A minibinder against a bacterial DUF3836 domain-containing protein

Target, the DUF3836 domain-containing protein: MKMKRLWLLILLALMMPVLVNAEETMIIYDQFQFPSAFYGGQQISKSYYIKESLTRVDRNNPNLLQVKTYRKVTVGGGIVEYRDTFQINCETQKYTIVRHWDTGFGEDTGLMVDGKWSTVSDYDDMVVLKKLICPKH

Starting binder: MKRRRLSEEEAEAHFAAAREAFDRGDYETADAYLMYLVTQPEFSSKRVRELIRLLAERTEAQQ

In silico complex, binder last:
């Protein structure tokens, strides 16, 4: 192979596109380990929010945010996964679930997505999530 | 493991049963009700997590 042809092959290999996939950055906001002497093994819950999903519901309101989350729970040797979309009002410190999916029931049937707003301070995981995503004063 | 969703009233009843069992020293019953709640939104409530921590302390002290 002539040297110019080898150079062309090297250049073509260097021009191969690096496939850059959009990645979801998962940021942990809650972990709770709850041993059970009676059911064996460790029971553990880990919750993550997806950084790239964080957005304002209304562009003119920086205090009304929406974010997608993932939670994995190991209980009694089984695994349950949750995918939720929360709306959090940083001013009123309330939140609601606008979409819910889990491995047991799939898409919500109206028990979780019910239009009710809950107080963030009543839930340890939501307190942390709010602190991570809401604007500071 | 598959778990059904509980209504708000059913979740309250599970917590009350867990607390009552804990108060009488029936830690196995308390644990069973709490393990059902860990798949529900009430899992992250302060009262449920406090009872889980209390139960873990009591059962560790017995070992």
């Amino acid at each position: 192979m002539k040297m110019k042809r080898l150079w062309l092959l090297i250049l073509l290999a260097l021009m191969m596109p690096v496939l850059v996939n959009a990645e979801e950055t998962m940021i942990i906001y809650d972990q709770f380990q709850f041993p059970s002497a009676f059911y064996g093994g460790q029971q553990i819950s880990k919750s993550y929010y997806i950084k790239e999903s964080l957005t304002r519901v209304d562009r003119n309101n920086p205090n009304l945010l929406q974010v997608k989350t993932y939670r994995k729970v190991t209980v009694g040797g089984g695994i349950v996964e949750y995918r939720d979309t929360f709306q959090i009002n940083c001013e009123t410190q309330k939140y609601t679930i606008v979409r819910h999916w889990d491995t047991g029931f799939g898409e919500d049937t109206g028990l979780m997505v019910d239009g009710k707003w809950s107080t963030v301070s009543d839930y340890d995981d939501m307190v942390v999530l709010k602190k991570l995503i809401c604007p500071k004063h | 493991m598959k778990r059904r969703r509980l209504s708000e009233e059913e979740a309250e009843a599970h917590f009350a049963a867990a607390r009552e069992a804990f108060d009488r020293g029936d830690y196995e019953t308390a644990d069973a009700y709490l393990m059902y709640l860990v798949t529900q939104p009430e899992f992250s409530s302060k009262r449920v997590r406090e009872l889980i921590r209390l139960l873990a302390e009591r059962t560790e002290a017995q070992q």

All structures and binding outcomes were predicted from computer-generated models of the interface, and none was measured.

The first design, Y27N/I52L, had predicted target engagement comparable to that of the starting binder. In binder helix 2, N27 gave up the contact that Y27 had made with target F38. In helix 3, L52 lay against target F32 and F34 as isoleucine had, suggesting that either aliphatic shape suited these rings. The starting binder remained the running best.

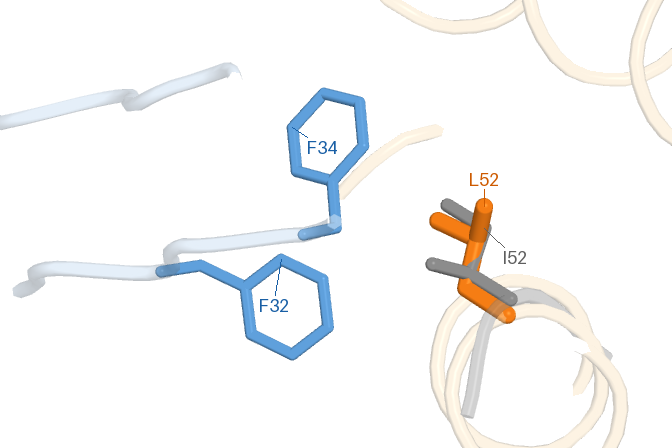
Binder mutation I52L beside target F32 and F34, with the old side chain gray, the new one orange and target residues blue. Throughout, dashed lines are the polar contacts of just the one model drawn; the description keeps to bonds found in a majority of the models.

For V38I/R49T, predicted binding was far lower. Binder V38, in helix 2, had touched target F34 and V75, while R49, in helix 3, had formed a salt bridge with target D30 and rested on F32. The variant could not be placed reliably on the target. Losing the charge pair was a plausible cause, although the bulkier isoleucine may have contributed. Neither mutation was kept.

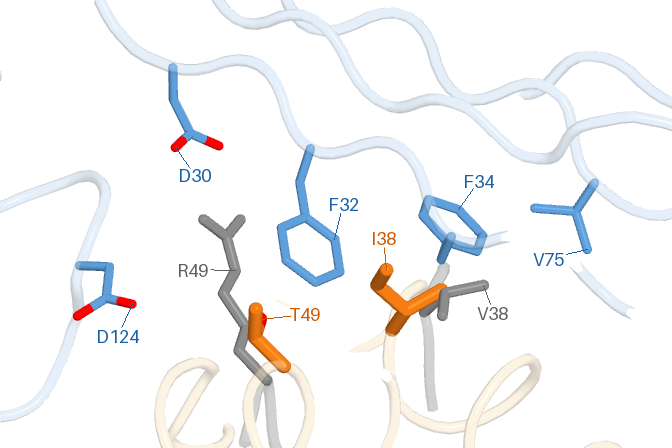
V38I/R49T laid onto the earlier design's pose, with target D30, F32, F34, V75 and D124.

Incorporating E8R/P41N boosted predicted affinity. In binder helix 1, E8 had paired with target K116. R8 instead formed a salt bridge with target D114 and hydrogen bonds to S118 and the K116 backbone, a spread of partners suited to arginine's long, donor-rich side chain. In the loop after helix 2, binder N41 kept proline's contact with target M112 and added I97. Either mutation could have helped, and both entered the running best.

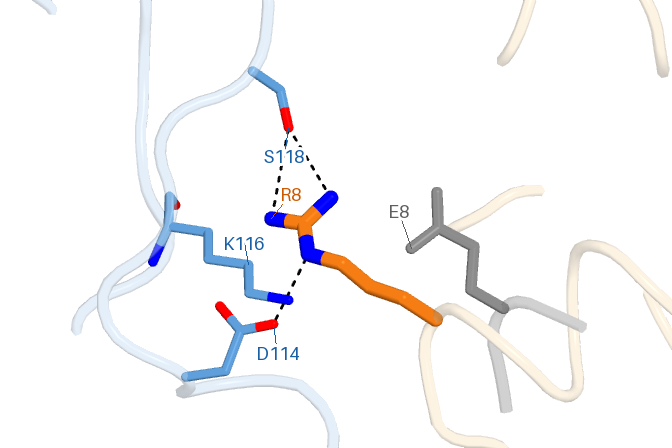
E8R with target D114, K116 and S118.

Introducing A32P/R49K brought a steep decline in predicted binding. Binder K49 retained the salt bridge to target D30 and the contact with F32, though not that with D124. Binder A32 had only grazed target Y39, whereas P32 leaned on F38. These contacts hardly explained so large a loss. Proline, which lacks a backbone NH, may have strained helix 2, or lysine may have stood in poorly for arginine. The pair was dropped.

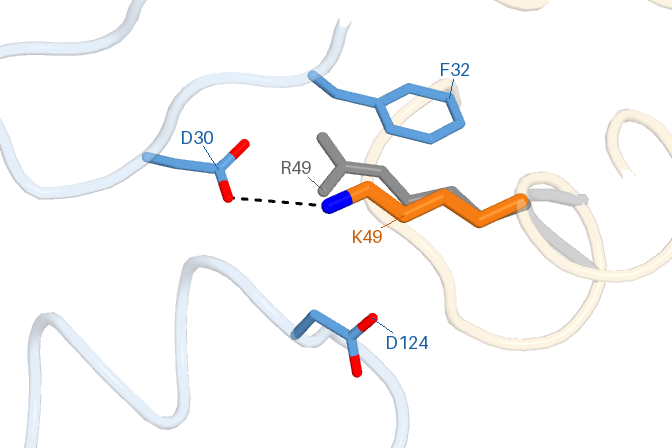
R49K with target D30, F32 and D124.

The predicted effect of R8E/K46N was reduced engagement relative to the running best. Restoring glutamate at binder position 8 replaced the salt bridge to target D114 with a probably repulsive meeting of negative charges. In helix 3, binder N46 gained hydrogen bonds to the target backbone at S121, D122 and D124 but lost lysine's salt bridge to D124. The new bonds apparently did not offset the lost charge pairs, and R8 and K46 stayed.

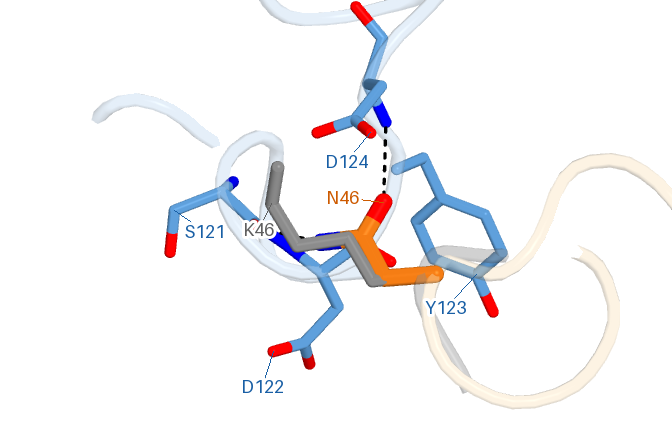
K46N with target S121, D122, Y123 and D124.

For E28S/R49M, modelled binding was much lower. In helix 2, binder S28 no longer held glutamate's contact with target F38. Binder M49 lay against target F32 and F34 but had no charge to offer D30, and the binder shifted on the target. Hydrophobic contact alone seemed a poor substitute for arginine, although the mutations were not tested separately. Both were discarded.

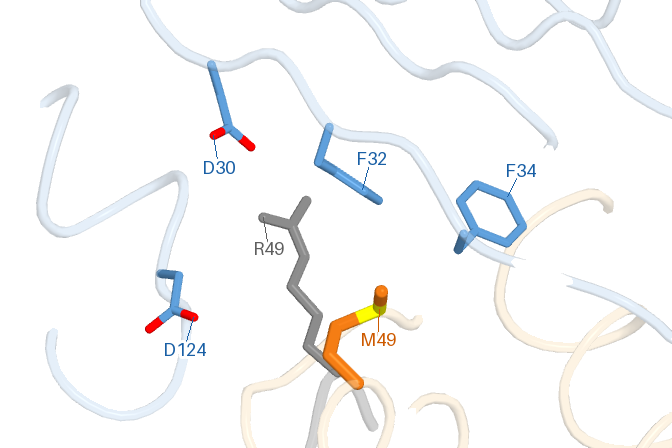
R49M with target D30, F32, F34 and D124.

Incorporating V38N/S45T sharply reduced predicted affinity. Binder V38 had rested on target F34, and binder S45, in the loop before helix 3, on target Y123. No dependable bound arrangement emerged, so the new contacts were unknown. A polar amide may have been unwelcome beside the phenylalanine ring, but a cost from threonine could not be excluded. The running best was unchanged.

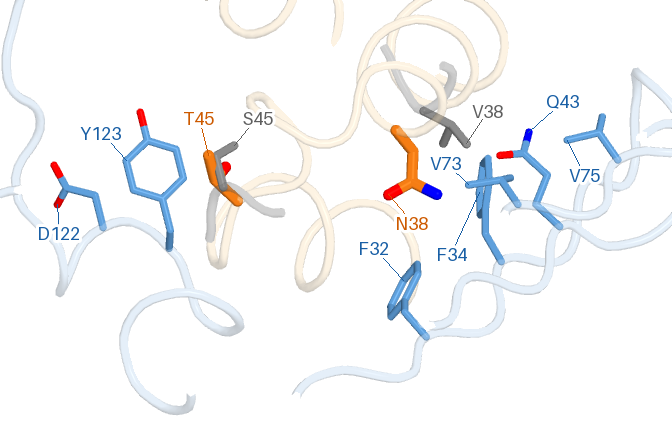
V38N/S45T with target F32, F34, Q43, V73, V75, D122 and Y123.

Introducing F43H/I52V gave an improvement in predicted binding. Binder loop residue F43 had touched target S45. H43 kept that contact, reached V73 and hydrogen-bonded to R71, suggesting that a ring with polar nitrogens suited this partly polar site. The smaller binder V52 traded target F32 for P35 while staying on F34, and binder R49 gained a salt bridge to target D124. Both mutations joined the running best, their separate contributions unresolved.

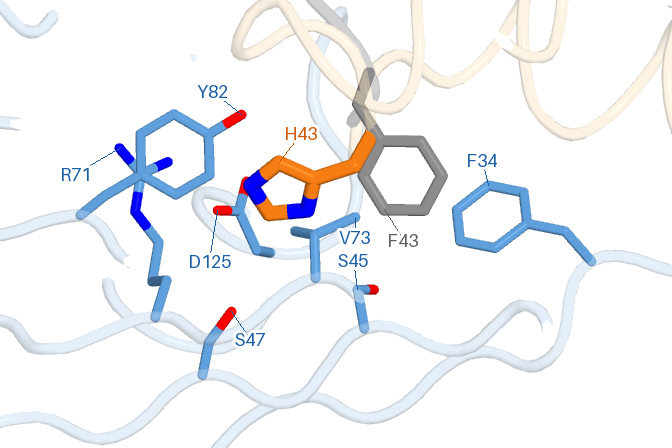
F43H with target F34, S45, S47, R71, V73, Y82 and D125.

The effect of Y27N/R49D on predicted engagement was a large reduction. Binder R49 had bridged to target D30 and D124, whereas D49 found no stable partner and the binder adopted a different pose. Binder position 27 still touched target F38. Because Y27N had been tolerated in an earlier pair, the likelier cause was the negative charge brought toward the target's aspartates. Neither mutation was retained.

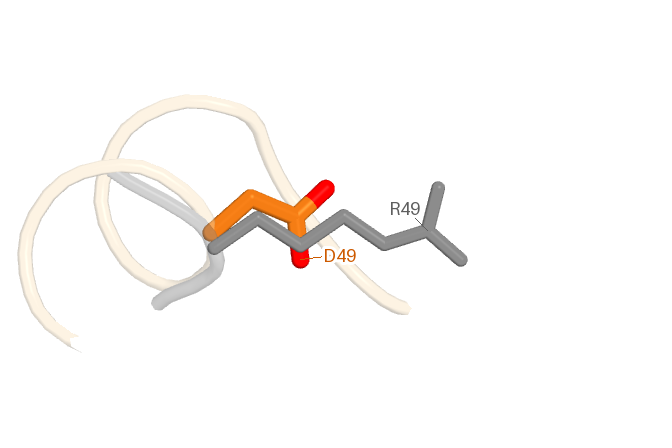
R49D with the old binder laid onto the new pose and no target residue near enough to be drawn.

For R8L/R49N, computed binding was far lower. Binder R8 had engaged target D114, K116 and S118, and binder R49 had engaged target D30, F32, S45 and D124. The variant's position on the target was uncertain. Neither replacement could form a salt bridge, so the design probably lost its hold on separate acidic sites at once. Both arginines stayed.

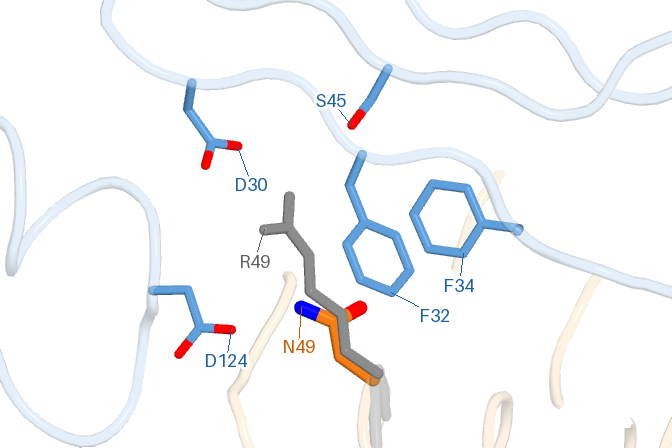
R49N laid onto the earlier design's pose, with target D30, F32, F34, S45 and D124.

Incorporating D31Q/S44G raised predicted affinity. In helix 2, binder Q31 hydrogen-bonded to the backbone of target F38, whereas D31 had bonded to target S36. Binder L34 and M35 also came onto F38 as Y27 and E28 left it. In the loop, binder G44 lost serine's hydrogen bond to target D125 but preserved the backbone pairing with D124. The rearrangement around F38 or glycine's conformational freedom may have helped, and the pair was carried into the running best.

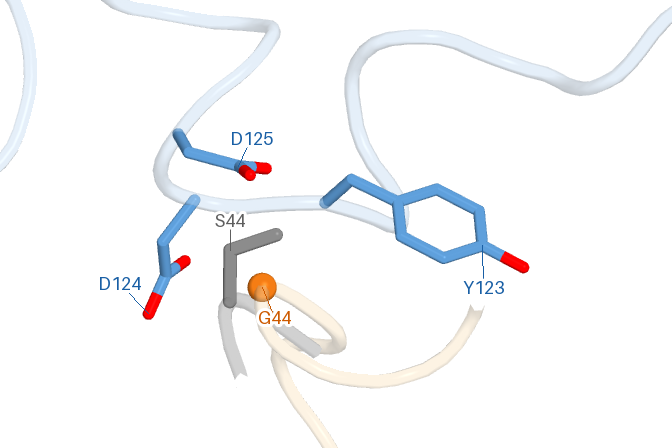
S44G with target Y123, D124 and D125.

Introducing E42R/V52I produced no appreciable shift in predicted binding. Binder loop residue E42 had hydrogen-bonded to target Y123, whereas R42 merely brushed L111 and M112. Binder I52 added target F32 to valine's contacts with F34, P35 and F38, and binder N41 gained hydrogen bonds to target R71 and D84. Gains and losses may have cancelled, and the running best stood.

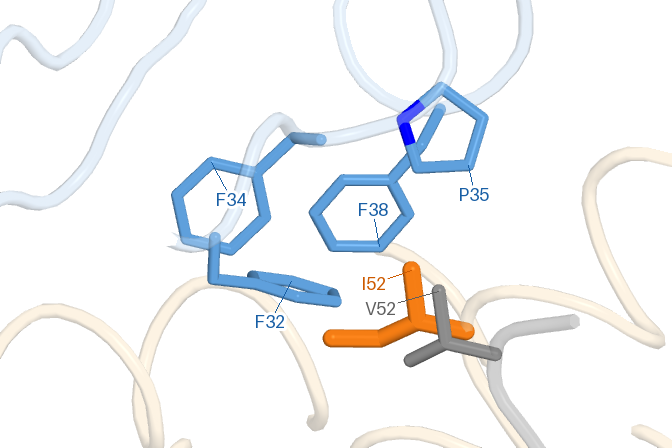
V52I with target F32, F34, P35 and F38.

The predicted effect of R5D/Q31L was weaker engagement. In the binder's N-terminal loop, R5 had formed salt bridges with target D102 and D108 and lain along F105, L111 and M112. D5 still touched L111 and M112 but set a negative charge near D108. Binder L31 contacted target F34 and F38 without glutamine's hydrogen bond. Either loss of polar pairing could have mattered, and neither mutation was kept.

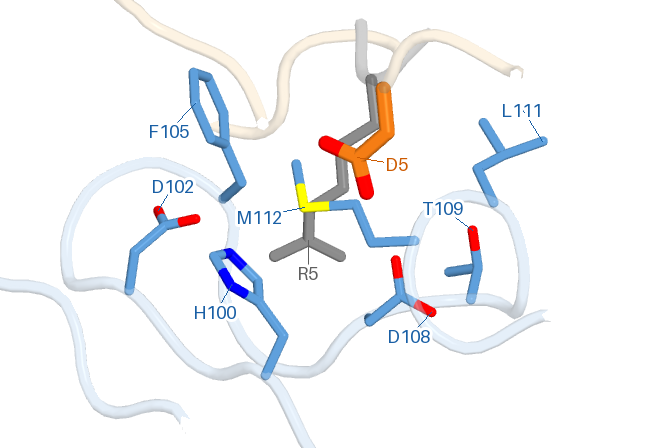
R5D with target H100, D102, F105, D108, T109, L111 and M112.

For M35F/R49V, predicted binding was much lower. Binder M35, in helix 2, had nestled against target F38 and Y39, and binder R49 had paired with target D30. The modelling gave no trustworthy complex. Valine could not supply the salt bridge, and a rigid phenyl ring may have fitted less readily than flexible methionine. The design was set aside.

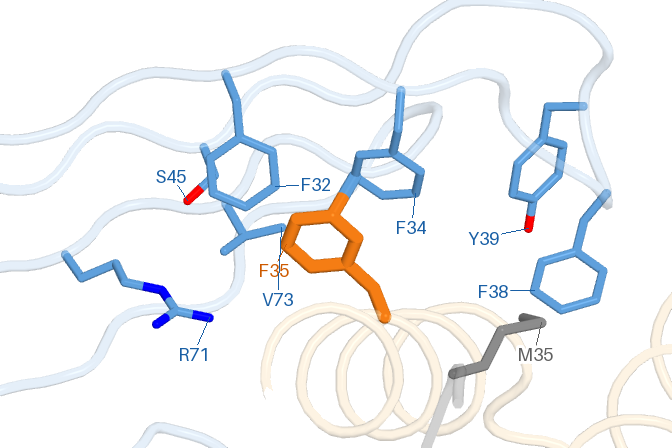
M35F with target F32, F34, F38, Y39, S45, R71 and V73.

Incorporating K46L/R49I greatly reduced predicted affinity. Binder K46 and R49 had formed salt bridges with target D124 and D30, respectively, and the variant had no well-defined binding mode. Making both helix 3 positions hydrophobic presumably removed the charge complementarity there. The running best kept both basic residues.

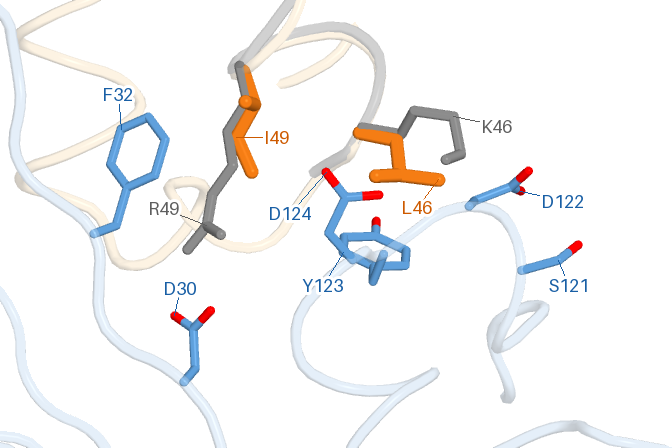
K46L/R49I laid onto the earlier design's pose, with target D30, F32, S121, D122, Y123 and D124.

Introducing Q31R/R49N led to a large decline in predicted binding. Binder Q31 had bonded to the backbone of target F38, and binder R49 had spanned target D30 and F32. The new side chains could not be located with confidence. Short, neutral asparagine at position 49 was the likelier culprit given the other results there, though Q31R may have added to the loss. Neither was adopted.

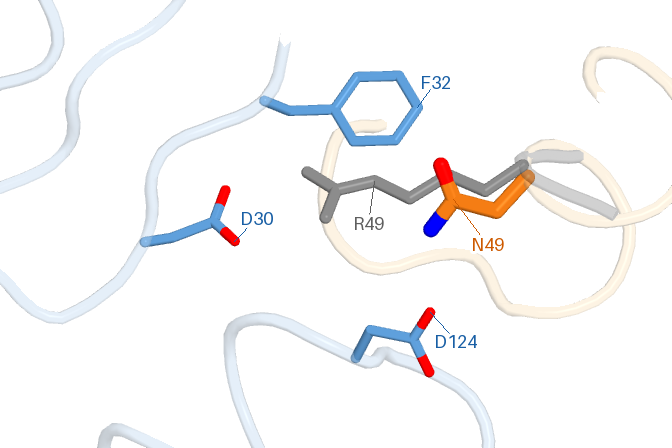
R49N laid onto the earlier design's pose, with target D30, F32 and D124.

The best design overall carried E8R/D31Q/P41N/F43H/S44G/I52V. Its interface was modelled with confidence, and its predicted binding was far better than that of the starting binder.

Final binder: MKRRRLSREEAEAHFAAAREAFDRGDYETAQAYLMYLVTQNEHGSKRVRELVRLLAERTEAQQ

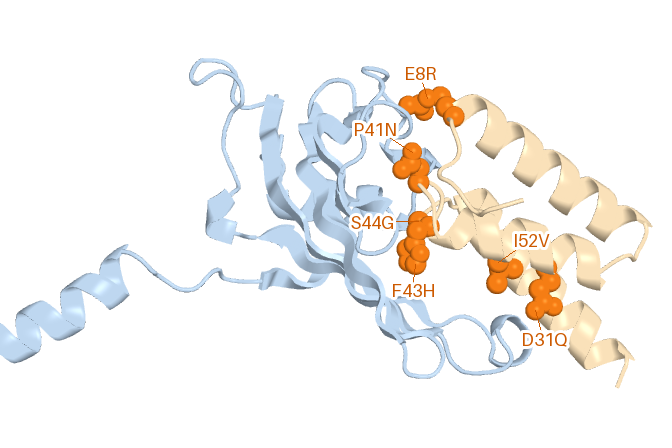
The whole final complex, with the target pale blue, the binder pale orange and the side chains that differ from the start as orange spheres.

The predictions favored a binder that met this target's aspartates with long, positively charged side chains. Binder R49, against target D30 and F32, was the clearest case. Every design that replaced it, even with lysine, fared far worse, although each also carried another mutation. The same preference appeared for binder R5 at target D102 and D108, binder R8 at target D114, and binder K46 at target D124.

Over the target's F34, P35, F38 and Y39, the predictions favored aliphatic side chains at binder positions 34, 35, 38 and 52, with valine, isoleucine and leucine all tolerated at 52. The improved designs also had glutamine at binder position 31 bonding to the target backbone, and a loop with N41, a polar ring at 43, and G44 paired through its backbone with target D124. Changes to avoid, as inferred from paired mutations, were neutral or acidic replacements of the basic anchors, proline within helix 2, a polar or larger residue at binder position 38, and a bulky ring at 35.